# Varying a minibinder against a MarR family regulator

The target is a DNA-binding MarR family transcriptional regulator from Alphaproteobacteria.

Target sequence: MPAELRPSQALRLWHDVTLDLVRDTEHDLSARQMAVLLTIYLDLPPHTVRGLAEKLGVTKPAITRALDTMGRLGLVSRHRDPADRRNVVIQRTLAGALAVERLGDIVIARHRELPL

Starting binder sequence: SIVYSPDIKKEAEELEKILRKEKPDVSEEEAEFFRENVMEALYLIKEKKDKEEGEKATNRLKLLFGPDAEEVYNKLMKRVNAL

Folding the sequences together gives this model.
């Protein structure tokens, strides 16, 4: 069974996790960029600019800028759909999968250390 | 380095063939990552009886391949769960 979090524990967890993200990574991703990244790695494909914009409640240009940044960092890749060359599909990368795994490991470690 | 048994190596090679069929654009680096993590998962679960650590290796593969290579991931999980 997953452990229940009290409000103070939730804030401590978020604080400790975000400190680890700042200290441990070269890539200071914005909250929007983090949400896009996690959506790509946790939700079912296909991932498109329109779909991500709808899910996150932001504009398509904002999604495109986030994908441009994460693409340059190697965290995602973009490919044209063979069935529809106008459709750009976002795909996962090895570096992105490892980065997402590390995010999960950080949360697990800090959750394990929470005081009662 | 860990020396994996011939059975574990053979199973990882068989699953890699399915991966390459399902995802023909897989890079050599990604294929090596797949092989290593399949062997690690099988070793940890079958020989070390460490299901928790073996599940980390399978989840690592899910993050990269699961939705794009669903057949091979499902076959791996069936093998792992049968142990």
């Amino acid at each position: 069974m997953p452990a229940e979090l009290r409000p103070s524990q939730a804030l401590r967890l978020w604080h400790d996790v975000t400190l680890d993200l700042v200290r441990d990574t070269e890539h200071d991703l914005s909250a929007r960029q983090m949400a896009v990244l996690l959506t790509i790695y946790l939700d079912l494909p296909p991932h498109t600019v329109r779909g991500l914009a709808e899910k996150l409640g932001v504009t398509k240009p904002a999604i495109t800028r986030a994908l441009d940044t994460m693409g340059r960092l190697g965290l995602v890749s973009r490919h044209r759909d063979p069935a529809d060359r106008r459709n750009v599909v976002i795909q996962r990368t090895l570096a992105g999968a490892l980065a997402v795994e590390r995010l999960g490991d950080i949360v697990i470690a800090r959750h394990r250390e929470l005081p009662l | 380095s860990i020396v994996y048994s011939p059975d574990i190596k053979k199973e990882a090679e068989e699953l890699e063939k399915i991966l390459r069929k399902e995802k023909p654009d897989v890079s050599e680096e990604e294929a090596e990552f797949f092989r290593e993590n399949v062997m690690e998962a099988l070793y940890l679960i079958k020989e070390k009886k460490d299901k928790e650590e073996g599940e980390k290796a399978t989840n690592r593969l899910k993050l990269l391949f699961g939705p794009d290579a669903e057949e091979v991931y499902n076959k791996l999980m069936k093998r792992v769960n049968a142990l």

All structures and effects described here are computed predictions, judged at the binding interface, rather than measurements.

## Round 1: D25E/F33Y/L63M

D25E/F33Y/L63M is predicted to diminish binding sharply relative to the template, the best design so far, which here is the starting binder. In the template, F33 on helix 2 rests against target L94 and L98, while L63 on helix 3 lies against target A97, V100 and E101. Loop residue D25 has no lasting contact. The variant cannot be placed reliably on the target. Disturbed hydrophobic packing is a plausible cause, but the changes cannot be separated.

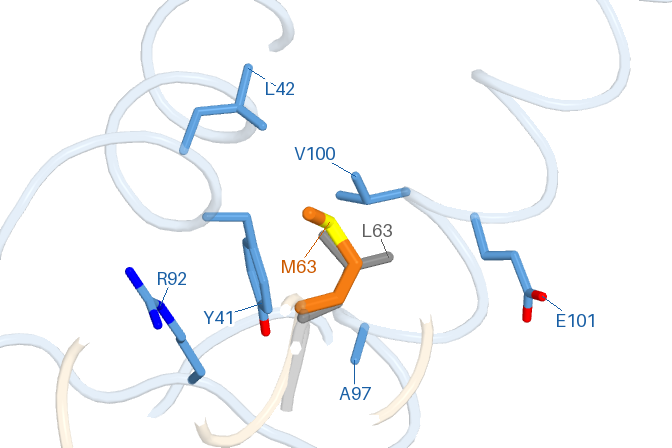
L63M near target A97, V100 and E101, with the old side chain gray, the new one orange and target residues blue. In every panel, a dashed line is a polar contact in that particular model; the discussion ignores those that don't recur across predictions.

## Round 2: L64A

L64A is predicted to boost binding and becomes the template. On helix 3, leucine presses against target T93, L94 and A97, whereas alanine only grazes target R92, L94 and A97. More contact is not always better: the larger side chain may crowd this spot and keep the helix from settling.

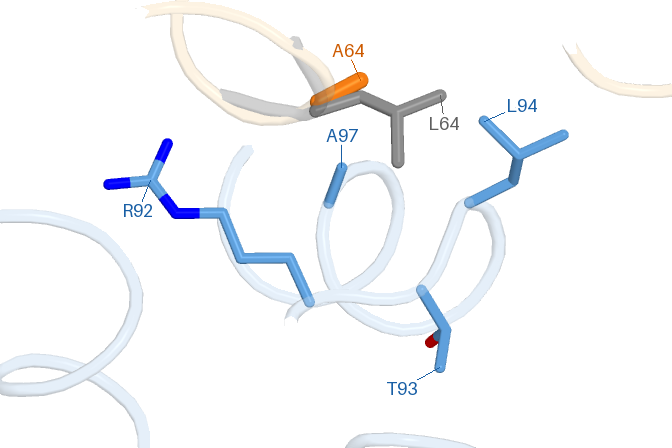
L64A beside target R92, T93, L94 and A97.

## Round 3: A57I/A64K/P67Q

Together, A57I/A64K/P67Q is predicted to diminish binding. Binder position 57 stays out of contact, K64 lies against target R92, T93 and L94, and Q67 keeps proline's packing on target L44, P45 and R92. Target R92 gains a hydrogen bond from binder Q67 and a salt bridge with D68, but loses its backbone hydrogen bonds with binder K62 and L63. The new polar contacts may not repay that loss.

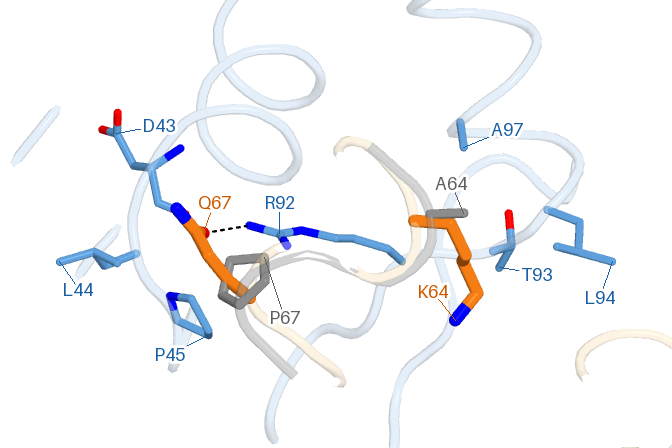
P67Q and A64K with target L44, P45, R92, T93 and L94.

## Round 4: V38A

V38A is predicted to boost binding greatly and is carried forward. Neither valine nor alanine at this helix 2 position makes steady contact with the target. Elsewhere, binder K56 gains a salt bridge to target D105, and P67 loses its packing against target L44. The effect seems indirect, perhaps because a smaller side chain lets the binder's helices shift.

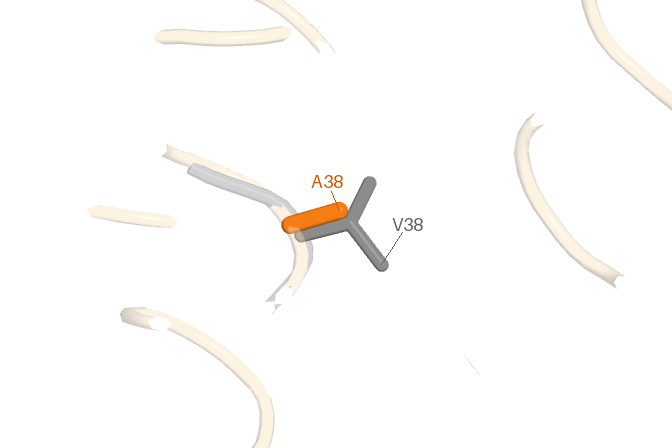
V38A, with no target residue close enough to show.

## Round 5: E22H/L44Y/E53L

The combination E22H/L44Y/E53L is predicted to boost binding, so all three changes join the template. They sit on binder helices 1, 2 and 3, respectively, and none engages the target before or after. Binder K56, however, adds a salt bridge to target E101. Pairing one lysine with neighboring acidic residues may explain the gain, though no single change can take the credit.

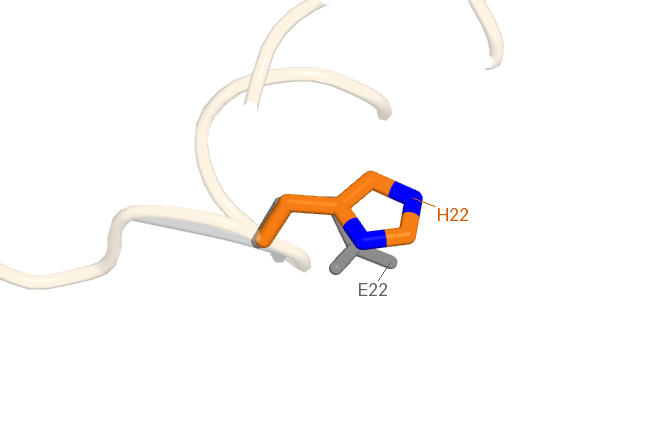
E22H, with no target residue in range.

## Round 6: E30D/L63Q/A64V

E30D/L63Q/A64V is predicted to diminish binding severely, and no dependable complex emerges. Aspartate shortens the helix 2 side chain that leans on target L94. Glutamine brings a polar amide to the nonpolar surface of target A97 and V100, and valine adds bulk at binder position 64. Any of these could contribute.

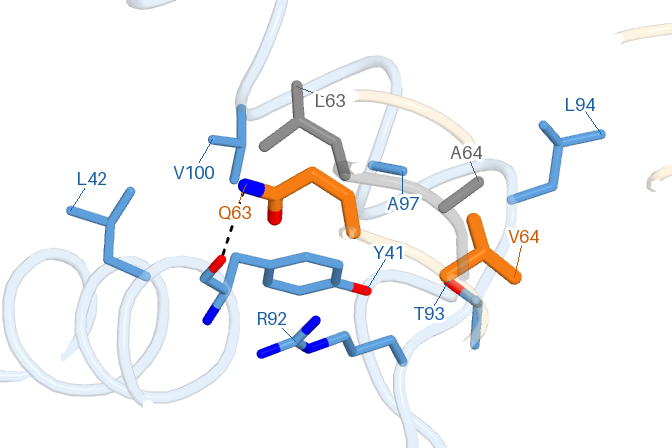
L63Q and A64V near target R92, L94, A97 and V100.

## Round 7: E30S/E52M/G66N

The changes E30S/E52M/G66N are predicted to diminish binding markedly. Binder S30 retains little of glutamate's contact with target L94, and M52 trades a salt bridge to target R112 for a glancing touch. In a binder loop, N66 gains a backbone hydrogen bond to target R92, which glycine only brushes. The lost contacts may outweigh this bond, or the loop may need glycine's flexibility.

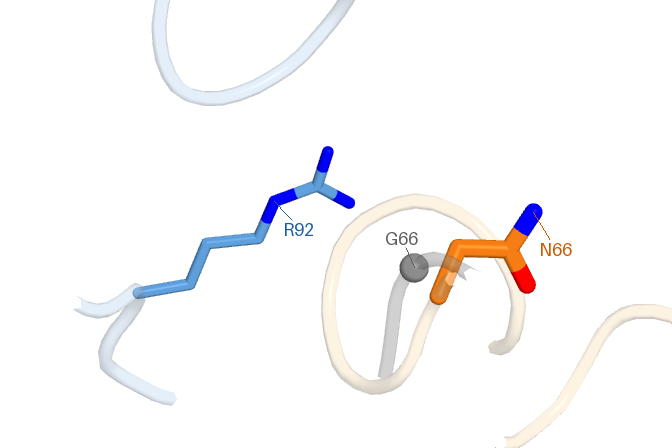
G66N beside target R92.

## Round 8: E52S

E52S is predicted to leave binding about the same, and the template keeps E52. Serine gives up the salt bridge between helix 3 and target R112 with nothing in its place. That bridge therefore looks dispensable, and its loss alone is unlikely to explain round 7.

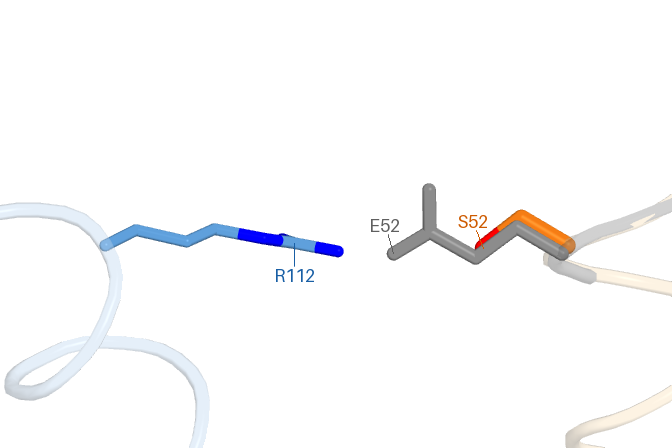
E52S and target R112.

## Round 9: L63F

On its own, L63F is predicted to diminish binding strongly. Like leucine, phenylalanine contacts target A97, V100 and E101 and keeps the backbone hydrogen bond to target R92, so the contacts do not explain the drop. A rigid ring may simply fit less well than a branched aliphatic chain.

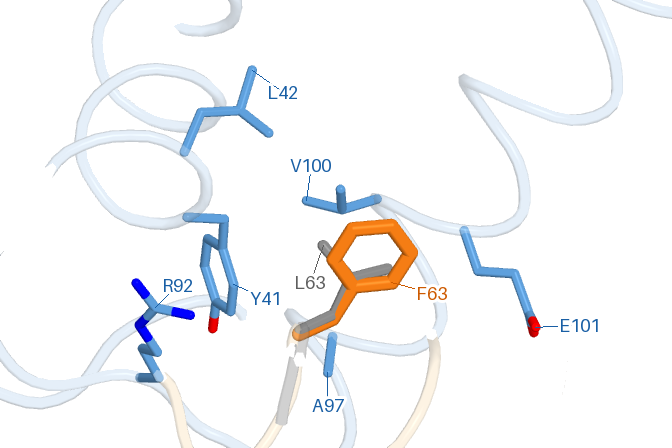
L63F among target R92, A97, V100 and E101.

## Round 10: F33M

F33M is predicted to diminish binding by a wide margin. Phenylalanine spans target L94 and L98, but methionine reaches only L94, and binder E29 also loses its contact with that leucine. The broad ring seems to cover this hydrophobic patch in a way that a thin, flexible chain cannot.

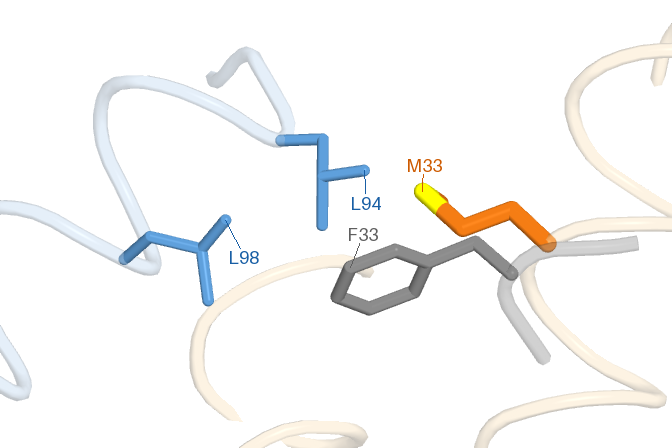
F33M facing target L94 and L98.

## Round 11: K56Y/R60N/K62Y

K56Y/R60N/K62Y is predicted to diminish binding drastically, leaving no reliable bound arrangement. In the template, K56 pairs with target E101 and D105, R60 pairs with E101 while lying along target L98, and K62 grazes target R92. Stripping positive charge from helix 3 probably spoils its match to the target's acidic residues.

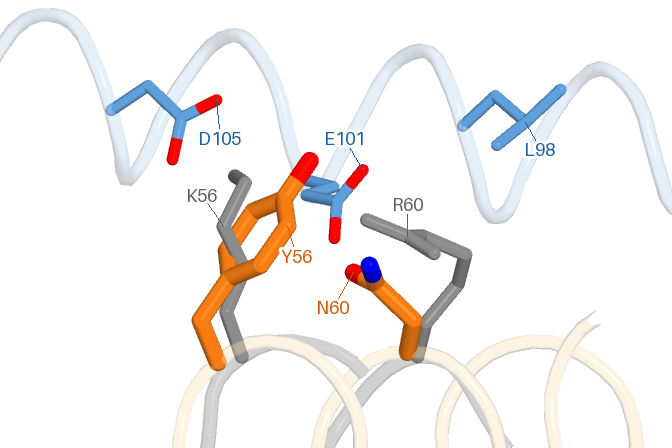
K56Y and R60N laid onto the template's pose near target L98, E101 and D105.

## Round 12: E30D/F33T/K56I

Combining E30D/F33T/K56I is predicted to diminish binding steeply, and the binder's placement becomes uncertain. Binder D30 and T33 offer less surface to the target's leucine patch, while I56 cannot form salt bridges with target E101 and D105. Packing and charge change together, so their shares of the loss are unknown.

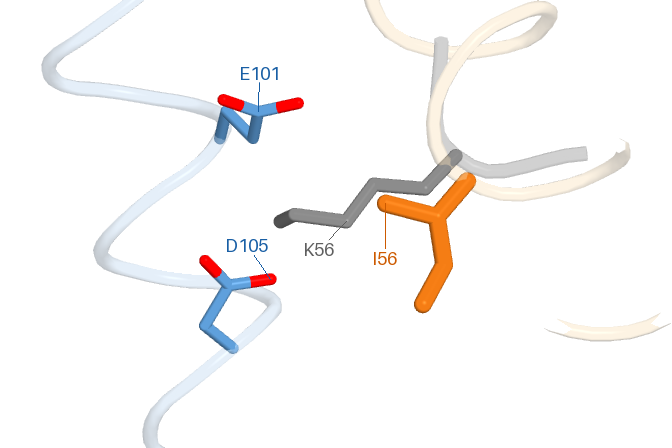
K56I overlaid on the template's pose beside target E101 and D105.

## Round 13: R60K

R60K is predicted to diminish binding greatly. Lysine preserves both the packing against target L98 and E101 and the salt bridge to E101, so no missing contact accounts for the result. Arginine's longer reach and flat guanidinium group may provide a geometry that charge alone does not.

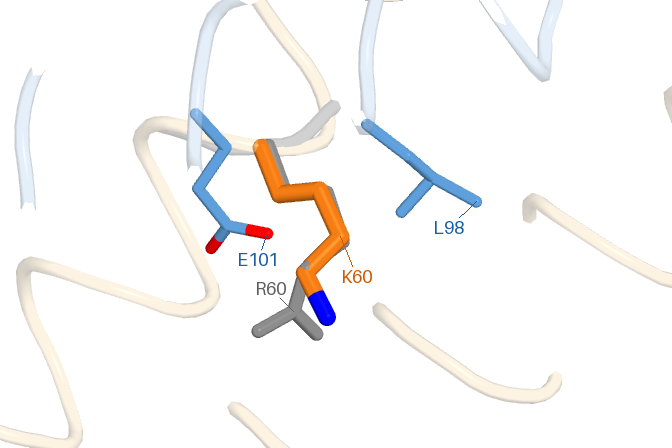
R60K with target L98 and E101.

## Round 14: R60Y

The change R60Y is predicted to diminish binding sharply, with no trustworthy docking. Tyrosine could in principle pack against target L98, but it cannot replace the salt bridge to target E101. Read with R60K, this suggests that the position needs both arginine's charge and its shape.

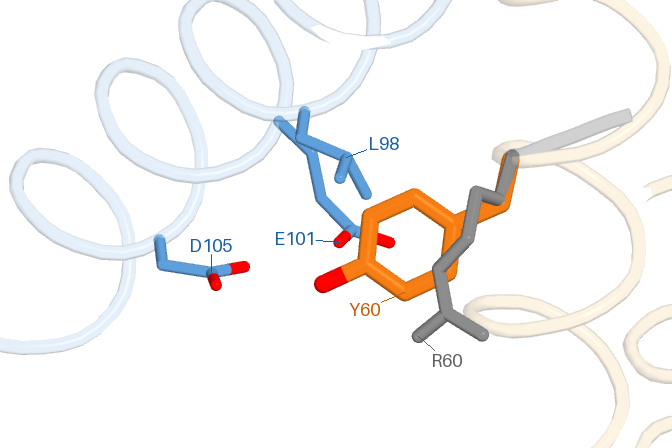
R60Y placed on the template's pose near target L98, E101 and D105.

## Round 15: E30D/A64F/N74K

E30D/A64F/N74K is predicted to diminish binding heavily. Binder D30 barely reaches target L94, and position 74 on helix 4 remains out of contact. F64 presses against target T93, L94 and A97, as the original leucine does. This fits the crowding suggested by round 2, although the other changes may share the blame.

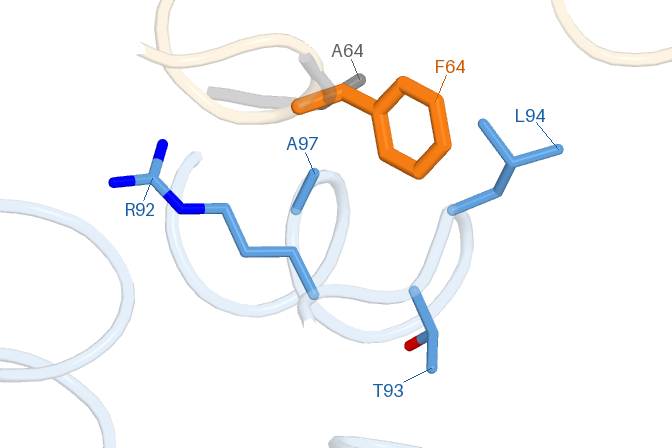
A64F beside target R92, T93, L94 and A97.

## Round 16: E30Y

By itself, E30Y is predicted to diminish binding severely, and the complex is no longer well defined. Glutamate lies against target L94, probably through its methylene groups. A bulky ring may not fit there, and the lost charge could also matter.

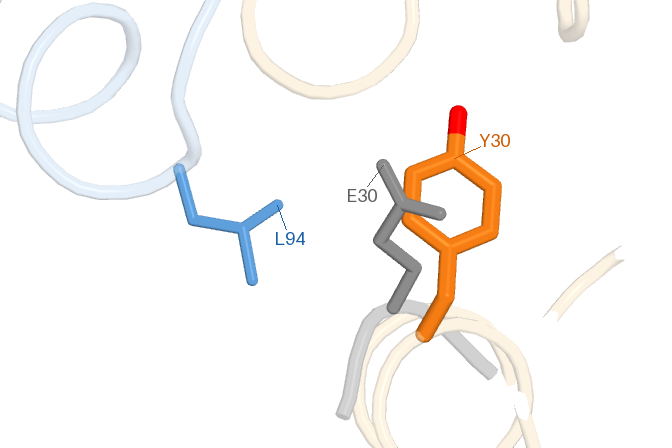
E30Y superimposed on the template's pose next to target L94.

## Round 17: L63K

L63K is predicted to diminish binding drastically, with no convincing placement on the target. Lysine puts a charge where leucine meets target A97 and V100. Burying that charge probably costs more than pairing with nearby target E101 could return.

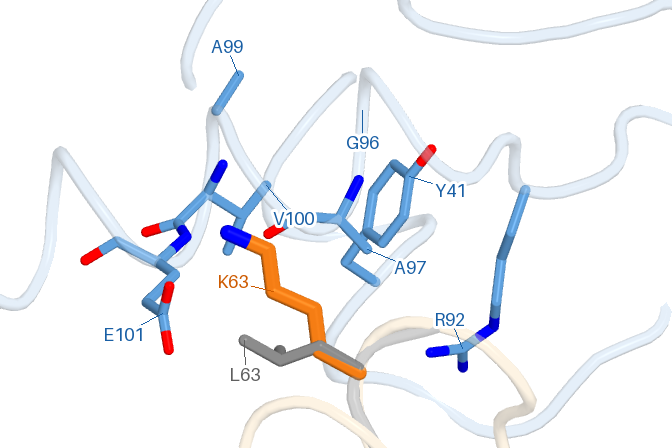
L63K laid onto the template's pose near target R92, A97, V100 and E101.

## The design with E22H/V38A/L44Y/E53L/L64A

The best design is the template from round 5, carrying E22H/V38A/L44Y/E53L/L64A. Together these changes are predicted to boost binding greatly over the start, and the interface is modelled with confidence.

Final binder sequence: SIVYSPDIKKEAEELEKILRKHKPDVSEEEAEFFRENAMEALYYIKEKKDKELGEKATNRLKLAFGPDAEEVYNKLMKRVNAL

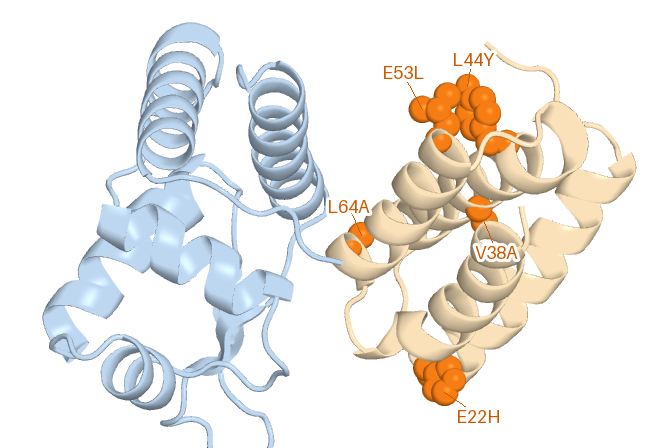
The whole final complex, with the target pale blue, the binder pale orange and side chains that differ from the start as orange spheres.

## What this target wants from a binder

The predictions favor closely fitted packing against the target's helical surface. Binder F33 supplies a ring across target L94 and L98, with E29 and E30 also resting on L94. Binder L63 supplies an aliphatic side chain against target A97, V100 and E101, plus a backbone hydrogen bond to target R92. Binder position 64 does best with a small alanine, and P67 meets target P45.

They also favor positive charge opposite target E101 and D105: arginine specifically at binder position 60, and probably lysine at 56. The salt bridge to target R112 appears optional. Away from the interface, binder A38 and the H22/Y44/L53 group seem to help indirectly.

The predictions argue against extra bulk at binder position 64, a ring or a charge at 63, tyrosine at 30, and replacing F33 or R60, even with a side chain of similar hydrophobicity or charge.